Shaping a nanobody against a bacterial RidA family protein

The target is a bacterial protein of the RidA family. The site is a mostly helical surface bordered by loops, where exposed leucines and alanines lie among charged side chains. The binder is a nanobody of 114 residues.

Target sequence: MEITSIDPQGRSYAQGALLTGATRLLYISGQVPETPDGAVPGDFEAQCRLAWDNVLGVLARAGLSKEHLVKVTVFLSDRRHREANSRIRHEVLGGHSPALTVVITGIYDEAWLLEIEAVAAA

Starting nanobody: QVQLVETGGGLVQPGGSLRLSCTASGFTFSKFMMTWYRQAPGKQRELVAVITSVDDATNYTDSVRGRFTISRDNTKNMVYLQMNSLKPEDTAVYYCNVGASDSWGQGTQVTVSS

Predicted structure:
């Protein structure tokens, strides 16, 4: 199985992700910035890291790594969070560059400043 | 380069305890979720425990919940696994991992037998 990044942009995303020869697909439901106990941090950076922790937790449970991510979609509650969102994603993904969509939108609970859904393949 | 070194494994009787340690370097430790995995002979590596980068929240696979405790020390760049009430089915090589990545250490062998 191979994921080919089309025009990677240097901030851990690419214009496309071409998947070749995958036998498993993992669809990751939108992950919200909650701990397993349901606590939600107050600030965006803590929420963003926690939402990513939750994405990575689903990958780990499926026996996959962040390098298996093909597509990531981030829902942000406010455009003021754009820079922190991009910086934290880059810290989490490092050199891996999945296809990416980020939109500003209302999120299911007003306390959630972001939500992250993803697709992985192996 | 991410480097992970697991220690603390050994031979123990059923019902016994062990404490595993993982020393981590090559990244900003406090910013990343840390995990423990295990791999028994002939089996795929499986998730054991997770500790988040925020608030040190934890989660466990069902077979170890209530018996194992993951913790971290961000000042020492260490993650730990306290294993109590050990059973023969816990026999495996144990690995720590950072951020659900493809970077692995050598692991540490845990053997539970009478």
């Amino acid at each position: 199985m191979e994921i080919t990044s089309i025009d990677p942009q240097g901030r851990s995303y690419a214009q496309g992700a071409l998947l070749t020869g995958a036998t498993r697909l993992l669809y990751i439901s939108g992950q919200v910035p909650e701990t397993p106990d349901g606590a939600v941090p107050g600030d965006f950076e803590a929420q963003c890291r926690l939402a990513w922790d939750n994405v990575l937790g689903v990958l780990a449970r499926a026996g996959l790594s962040k390098e298996h991510l093909v597509k990531v979609t981030v829902f942000l509650s406010d455009r003021r969070h754009r820079e922190a969102n991009s910086r934290i994603r880059h810290e989490v993904l490092g050199g891996h560059s999945p296809a990416l969509t980020v939109v500003i939108t209302g999120i299911y609970d007003e306390a959630w400043l972001l939500e992250i859904e993803a697709v992985a393949a192996a | 380069q991410v480097q992970l070194v697991e220690t603390g494994g050994g031979l123990v009787q059923p019902g016994g305890s062990l404490r595993l340690s993982c020393t981590a370097s090559g990244f900003t430790f406090s910013k990343f979720m840390m995990t423990w995995y295990r791999q028994a002979p002939g089996k795929q590596r499986e998730l054991v425990a997770v500790i988040t980068s925020v608030d040190d929240a934890t989660n466990y696979t069902d077979s170890v919940r209530g018996r194992f405790t993951i913790s971290r020390d961000n000042t020492k760049n260490m993650v730990y696994l306290q294993m109590n009430s050990l059973k023969p089915e816990d026999t495996a090589v144990y690995y720590c991992n950072v951020g659900a990545s493809d970077s692995w250490g050598q692991g540490t062998q845990v053997t539970v037998s009478s």

All structures and effects on binding described here come from computer prediction, with none measured at the bench. Residues are numbered sequentially along each chain, without an antibody numbering scheme. Substitutions are always in the nanobody, and each trial is compared with the parent sequence, the best design so far.

Trial 1. What happens with Lys31 to Phe and Asp102 to Ile? In CDR1, Lys31 lies against the target's Arg49 and forms a salt bridge with its Glu91. In CDR3, Asp102 hydrogen-bonds to the target's Ser65 and sits beside its like-charged Glu67.

Prediction: A large loss, with no reliable placement of the nanobody. Hydrophobic side chains may be poor replacements among these polar neighbours.

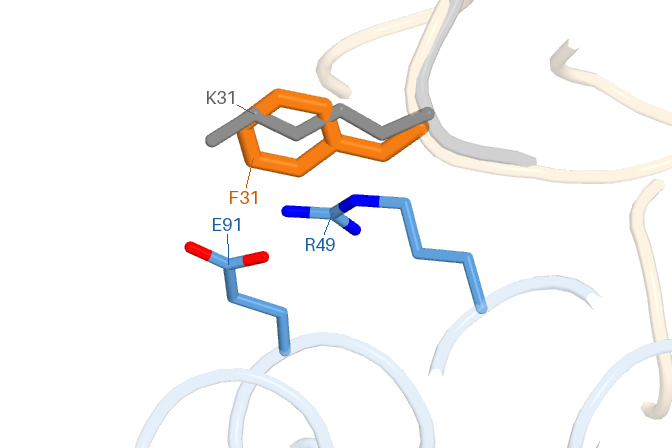
Lys31 to Phe, overlaid on the parent's pose near target Arg49 and Glu91, with the old side chain gray, the new one orange and target residues blue. Throughout, dashed lines are the polar contacts of just the one model drawn; the text follows the consensus of the predictions, so the two can differ.

Trial 2. How do Thr52 to Tyr, Asp56 to Asn and Asp102 to Ser fare? Thr52, in CDR2, rests on the target's Leu50 and Asp53. Asp56 has no lasting contact, and Asp102 adjoins target Ser65 and Glu67.

Prediction: The variant comes out far ahead and becomes the parent sequence. Tyr52 keeps the old contacts, reaches target Pro36 and hydrogen-bonds to target Asn54. Ser102 makes a backbone hydrogen bond with Glu67, while Asn56 stays out of contact. Broader packing and relief of charge repulsion may both contribute.

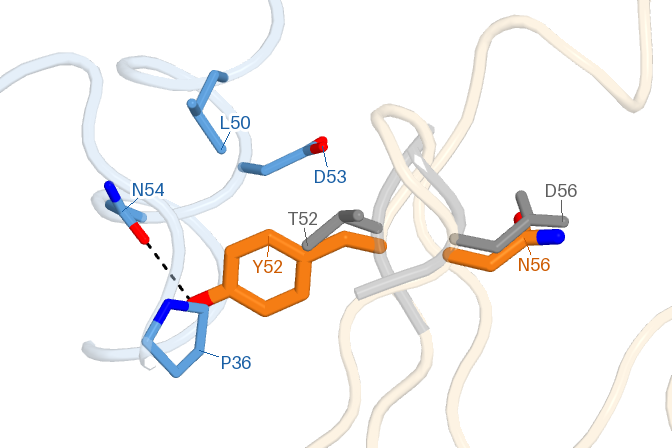
Thr52 to Tyr and Asp56 to Asn, with target Pro36, Leu50, Asp53 and Asn54.

Trial 3. What about Phe32 to Ser and Gly99 to Asn? Phe32 leans on the target's Glu91, while Gly99, in CDR3, only grazes its Leu56 and Lys66.

Prediction: A gain, and both substitutions are carried forward. Asn99 packs against Leu56, and framework Tyr37 now meets target Ala60. Ser32 has no steady partner and Lys31 loses its salt bridge, so the added packing seems to outweigh the contacts with Glu91.

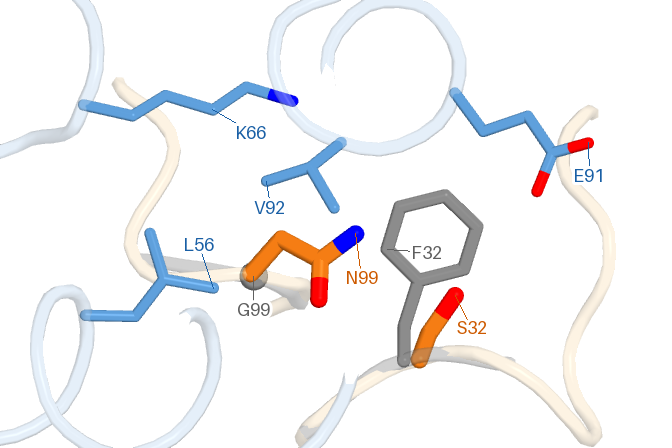
Gly99 to Asn and Phe32 to Ser, with target Leu56, Lys66, Glu91 and Val92.

Trial 4. What follows from Ser53 to Asp, Val54 to Ser and Asn99 to Asp? The nanobody's Ser53 hydrogen-bonds to the target's Asp53 through both side chain and backbone. Val54 covers target Arg49 and Leu50, and Asn99 touches target Leu56.

Prediction: This design falls far behind and has no dependable pose. Setting one carboxylate against another is a plausible cause, as is giving up the valine's packing.

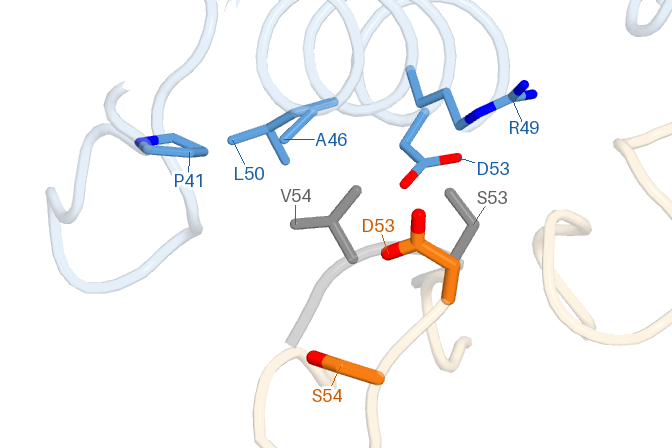
Val54 to Ser and Ser53 to Asp, overlaid on the parent's pose near target Arg49, Leu50 and Asp53.

Trial 5. How does the design respond to Thr58 to Asp and Ser102 to Thr? Thr58 brushes the target's Pro36, and Ser102 has its backbone bond with target Glu67.

Prediction: A loss. Asp58 remains marginal, while Thr102 loses the bond and only skims target Ser65 and Glu67. Its branched side chain may hinder the backbone's approach.

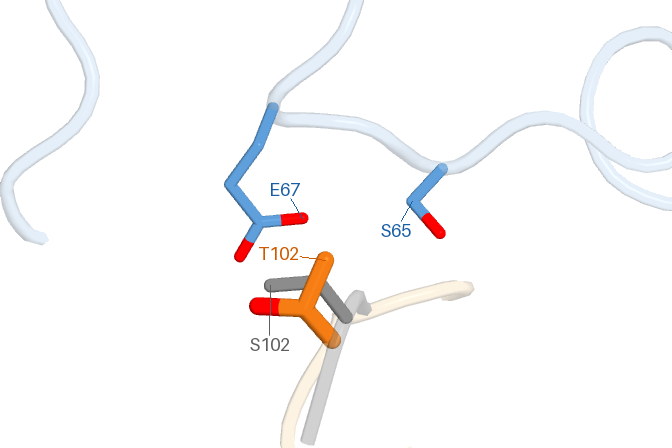
Ser102 to Thr, with target Ser65 and Glu67.

Trial 6. What do Ser53 to Lys and Thr58 to Arg do? Ser53 bonds to the target's Asp53, and Thr58 lies at the edge of its Pro36.

Prediction: The loss is large, and the complex is left uncertain. Lysine could in principle pair with aspartate, but it may be too long here and would bring positive charge near target Arg49.

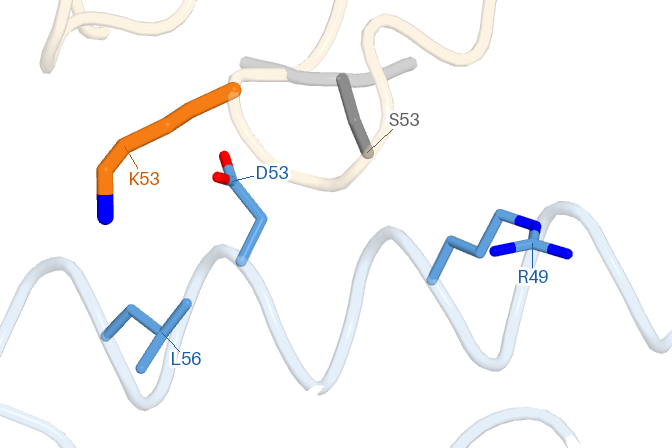
Ser53 to Lys, with target Arg49, Asp53 and Leu56.

Trial 7. Where do Lys31 to Ile, Met33 to Leu and Ser101 to Phe lead? Lys31 adjoins the target's Arg49, Met33 lies across its Asp53, Leu56 and Gly57, and Ser101 skims its Ser65, Lys66 and Glu67.

Prediction: Far behind the parent, with no convincing pose. Branched leucine may fit the helix less well than flexible methionine, though any of the substitutions could be responsible.

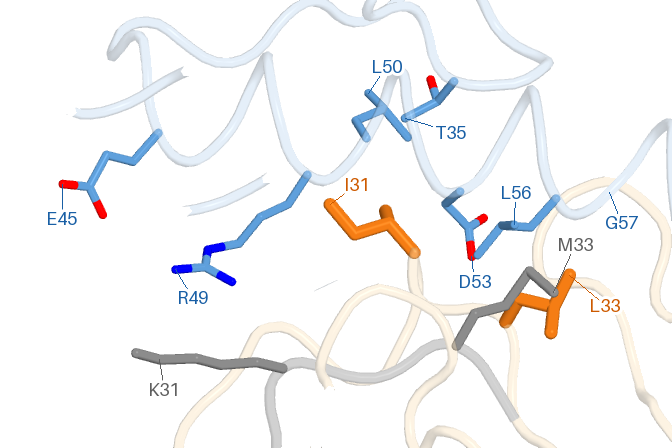
Met33 to Leu and Lys31 to Ile, with target residues including Arg49, Asp53, Leu56 and Gly57.

Trial 8. What is the effect of Tyr52 to Phe and Asn99 to Gly? Tyr52 spans the target's Pro36, Leu50 and Asp53 and bonds to its Asn54. Asn99 rests on target Leu56.

Prediction: A large loss. Phe52 keeps the ring contacts but lacks the hydroxyl for the hydrogen bond, and Gly99 hardly reaches Leu56. Either missing interaction could matter.

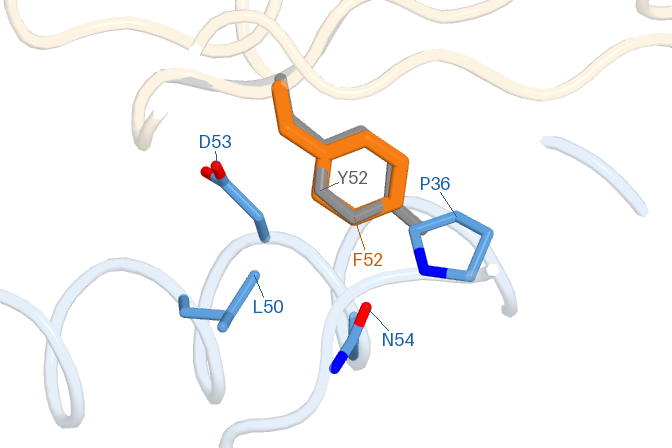
Tyr52 to Phe, with target Pro36, Leu50, Asp53 and Asn54.

Trial 9. How about Ser53 to Thr and Asn99 to Lys? The serine bonds to the target's Asp53, and the asparagine contacts its Leu56.

Prediction: The pair comes out far behind. Thr53 preserves the hydrogen bonds, while Lys99 leaves Leu56 for target Lys66 and the backbone of target Glu91. Tyr52 loses Leu50 and its bond to Asn54, and Met33 loses Gly57, suggesting that added bulk shifts the wider interface.

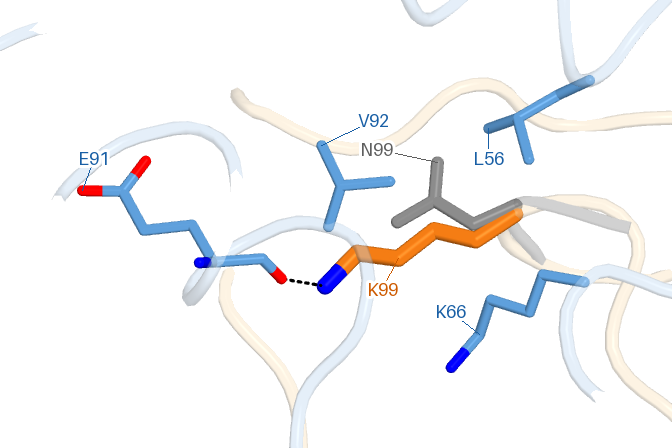
Asn99 to Lys, with target Leu56, Lys66, Glu91 and Val92.

Trial 10. What comes of Asp55 to Leu and Ser102 to Ala? Asp55, in CDR2, scarcely meets the target's Thr35, and Ser102 makes its backbone bond with target Glu67.

Prediction: This variant comes out ahead and is the new parent sequence. Leu55 settles against Thr35 and Val54 picks up target Ala46, so better nonpolar packing is a likely contributor. Ala102 retains the backbone bond, which evidently needs no hydroxyl.

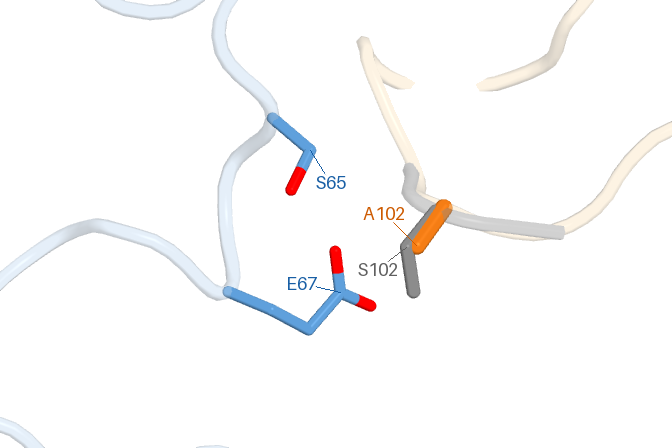
Ser102 to Ala, with target Ser65 and Glu67.

Trial 11. What happens with Tyr52 to Leu and Ser53 to Arg? These neighbours hydrogen-bond to the target's Asn54 and Asp53, respectively, and the ring also covers its Pro36 and Leu50.

Prediction: A large loss, without a trustworthy pose. Leucine cannot supply the tyrosine's bond, and arginine may crowd the serine's space.

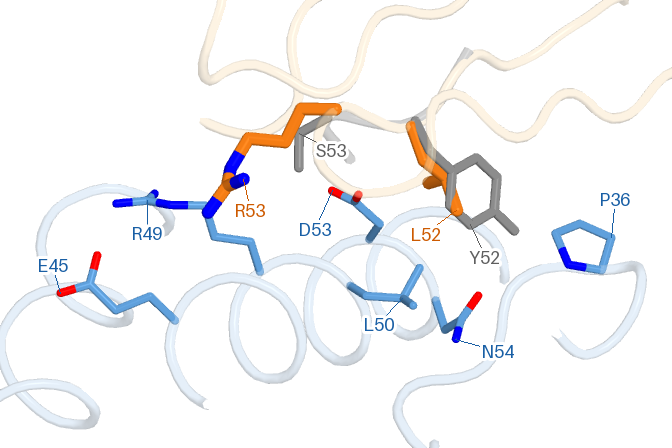
Tyr52 to Leu and Ser53 to Arg, overlaid on the parent's pose near target Pro36, Arg49, Leu50, Asp53 and Asn54.

Trial 12. How do Tyr52 to Arg and Leu55 to Val compare? Tyr52 reaches the target's Pro36, Leu50, Asp53 and Asn54, and Leu55 sits on its Thr35.

Prediction: They land far behind. Arg52 still bonds to Asn54 but loses Leu50, Val55 barely reaches Thr35, and the nanobody's Asn59 loses its contact with Pro36. The hydrogen bond seems insufficient without the surrounding packing.

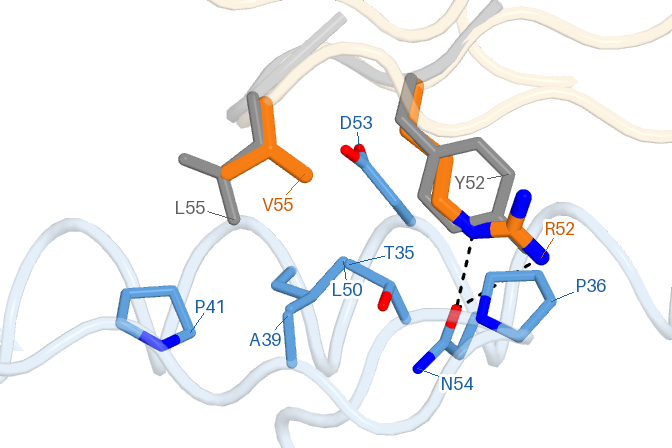
Tyr52 to Arg and Leu55 to Val, with target residues including Thr35, Pro36, Leu50 and Asn54.

Trial 13. And Tyr52 to Asn with Leu55 to Ser? The old side chains together cover the target's Thr35, Pro36 and Leu50, along with its Asp53 and Asn54.

Prediction: The result is a loss. Asn52 touches only Asp53, Ser55 grazes Thr35, and Asn59 again leaves Pro36. Shorter side chains probably underfill this area, though the contacts do not explain why the penalty is milder than in trial 12.

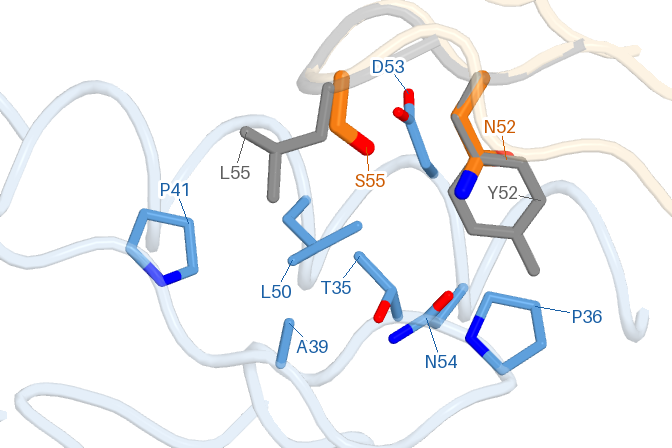
Tyr52 to Asn and Leu55 to Ser, with target residues including Thr35, Pro36, Leu50 and Asp53.

Trial 14. What do Val54 to Asn and Ala100 to Gln bring? Val54 lies on the target's Ala46, Arg49 and Leu50. Ala100 touches target Leu56 and shares a backbone-to-backbone hydrogen bond with target Lys66.

Prediction: A large loss. Gln100 keeps its contacts and adds target Ala60 and a bond to the backbone of target Leu64. The nanobody's Asn54 trades its packing for a bond to the backbone of Ala46. The new polar bonds may not repay the lost hydrophobic contact.

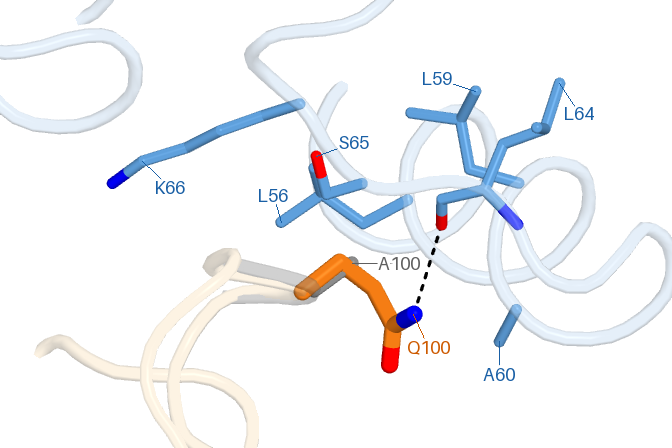
Ala100 to Gln, with target residues including Leu56, Ala60, Leu64 and Lys66.

Trial 15. How do Lys31 to Leu and Val54 to Thr turn out? Both old residues touch the target's Arg49, and Val54 also meets its Ala46 and Leu50.

Prediction: The design drops far behind, with no settled pose. Leucine removes the like-charge pairing, yet a hydrophobic residue at 31 again accompanies a loss. Threonine also puts a hydroxyl on a largely nonpolar patch.

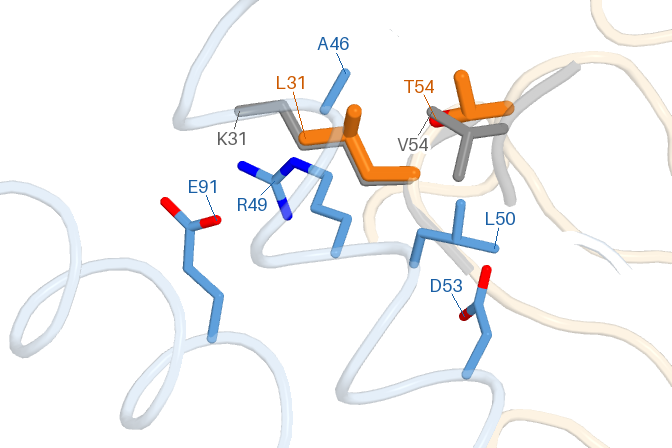
Val54 to Thr and Lys31 to Leu, overlaid on the parent's pose near target Ala46, Arg49, Leu50 and Glu91.

Trial 16. What about Tyr52 to Ile, Ala100 to Asn and Ser101 to Asp? Tyr52 spans the target's Pro36, Leu50, Asp53 and Asn54. Ala100 meets its Leu56 and Lys66, and Ser101 skims its Ser65 to Glu67.

Prediction: A large loss, and the placement is unreliable. Removing the tyrosine may be enough, and Asp101 could also repel Glu67.

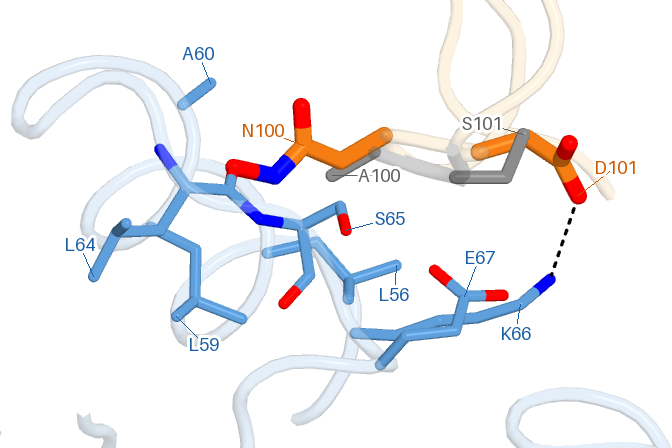
Ala100 to Asn and Ser101 to Asp, with target residues including Leu56, Ser65, Lys66 and Glu67.

Trial 17. What follows from Ala57 to Leu and Ser101 to Arg? Ala57 rests on the target's Thr35, and Ser101 lightly touches its Ser65, Lys66 and Glu67.

Prediction: This pair finishes far behind. Neither residue gains a partner, while Tyr52 and Asn59 lose target Pro36 and Val54 loses target Ala46. The larger leucine may prop CDR2 away from the surface.

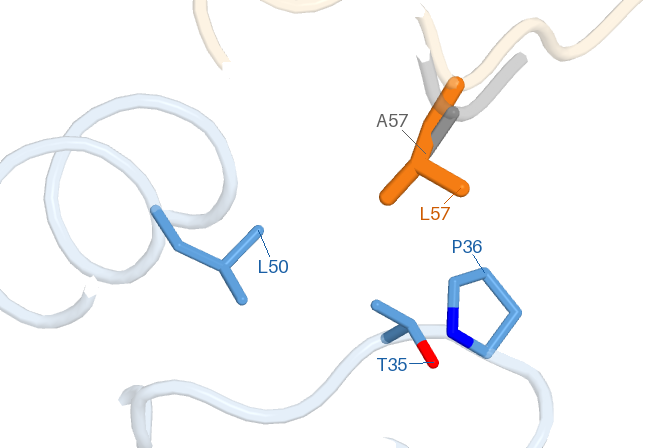
Ala57 to Leu, with target Thr35, Pro36 and Leu50.

Trial 18. How do Tyr52 to Glu and Ser53 to Gln fare? Both old residues contact the target's Asp53, and the tyrosine extends to its Pro36, Leu50 and Asn54.

Prediction: A large loss, with no credible pose. Glutamate brings negative charge toward Asp53, and glutamine may be too long to copy the serine's bonding.

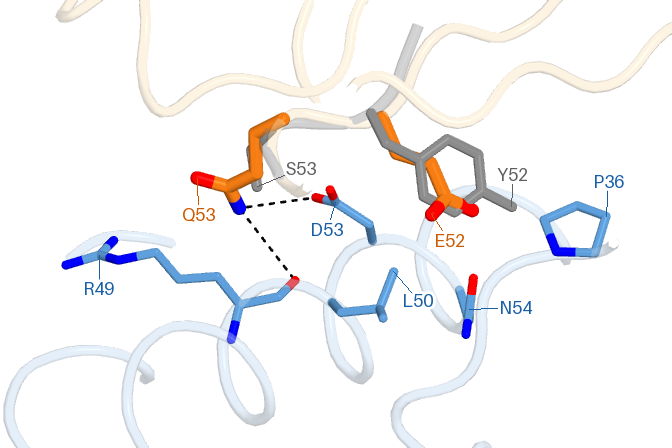
Tyr52 to Glu and Ser53 to Gln, with target Pro36, Arg49, Leu50, Asp53 and Asn54.

The best design overall comes from trial 10. It carries Phe32 to Ser, Thr52 to Tyr, Asp55 to Leu, Asp56 to Asn, Gly99 to Asn and Asp102 to Ala. It comes out far ahead of the start in the prediction, with a confidently modelled interface.

Final nanobody: QVQLVETGGGLVQPGGSLRLSCTASGFTFSKSMMTWYRQAPGKQRELVAVIYSVLNATNYTDSVRGRFTISRDNTKNMVYLQMNSLKPEDTAVYYCNVNASASWGQGTQVTVSS

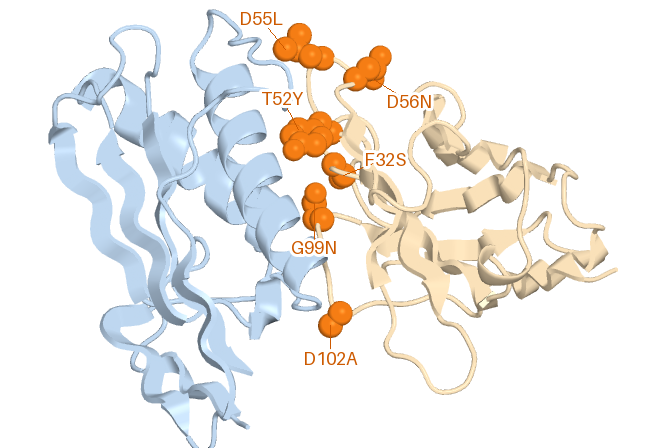
The whole final complex, with the target pale blue, the nanobody pale orange and side chains that differ from the start as orange spheres.

What does this target want from a binder? Every trial changes several residues, so preferences at single positions are inferences. In CDR2, the predictions favor tyrosine at 52, with a ring for target Pro36 and Leu50 and a hydroxyl for target Asn54. They favor a small serine at 53 to bond with target Asp53, a nonpolar valine at 54 over target Ala46 and Leu50, and leucine at 55 with a compact alanine at 57 against target Thr35.

Elsewhere, the favored design gathers Met33, Asn99 and Ala100 around target Leu56 and sets framework Tyr37 and Leu47 against target Ala60. Small residues at 100 and 102 accompany backbone bonds to target Lys66 and Glu67. The predictions argue against replacing Tyr52, enlarging or charging Ser53, making Val54 polar, making Lys31 hydrophobic, and putting bulk at 57 or bulk or charge at 101.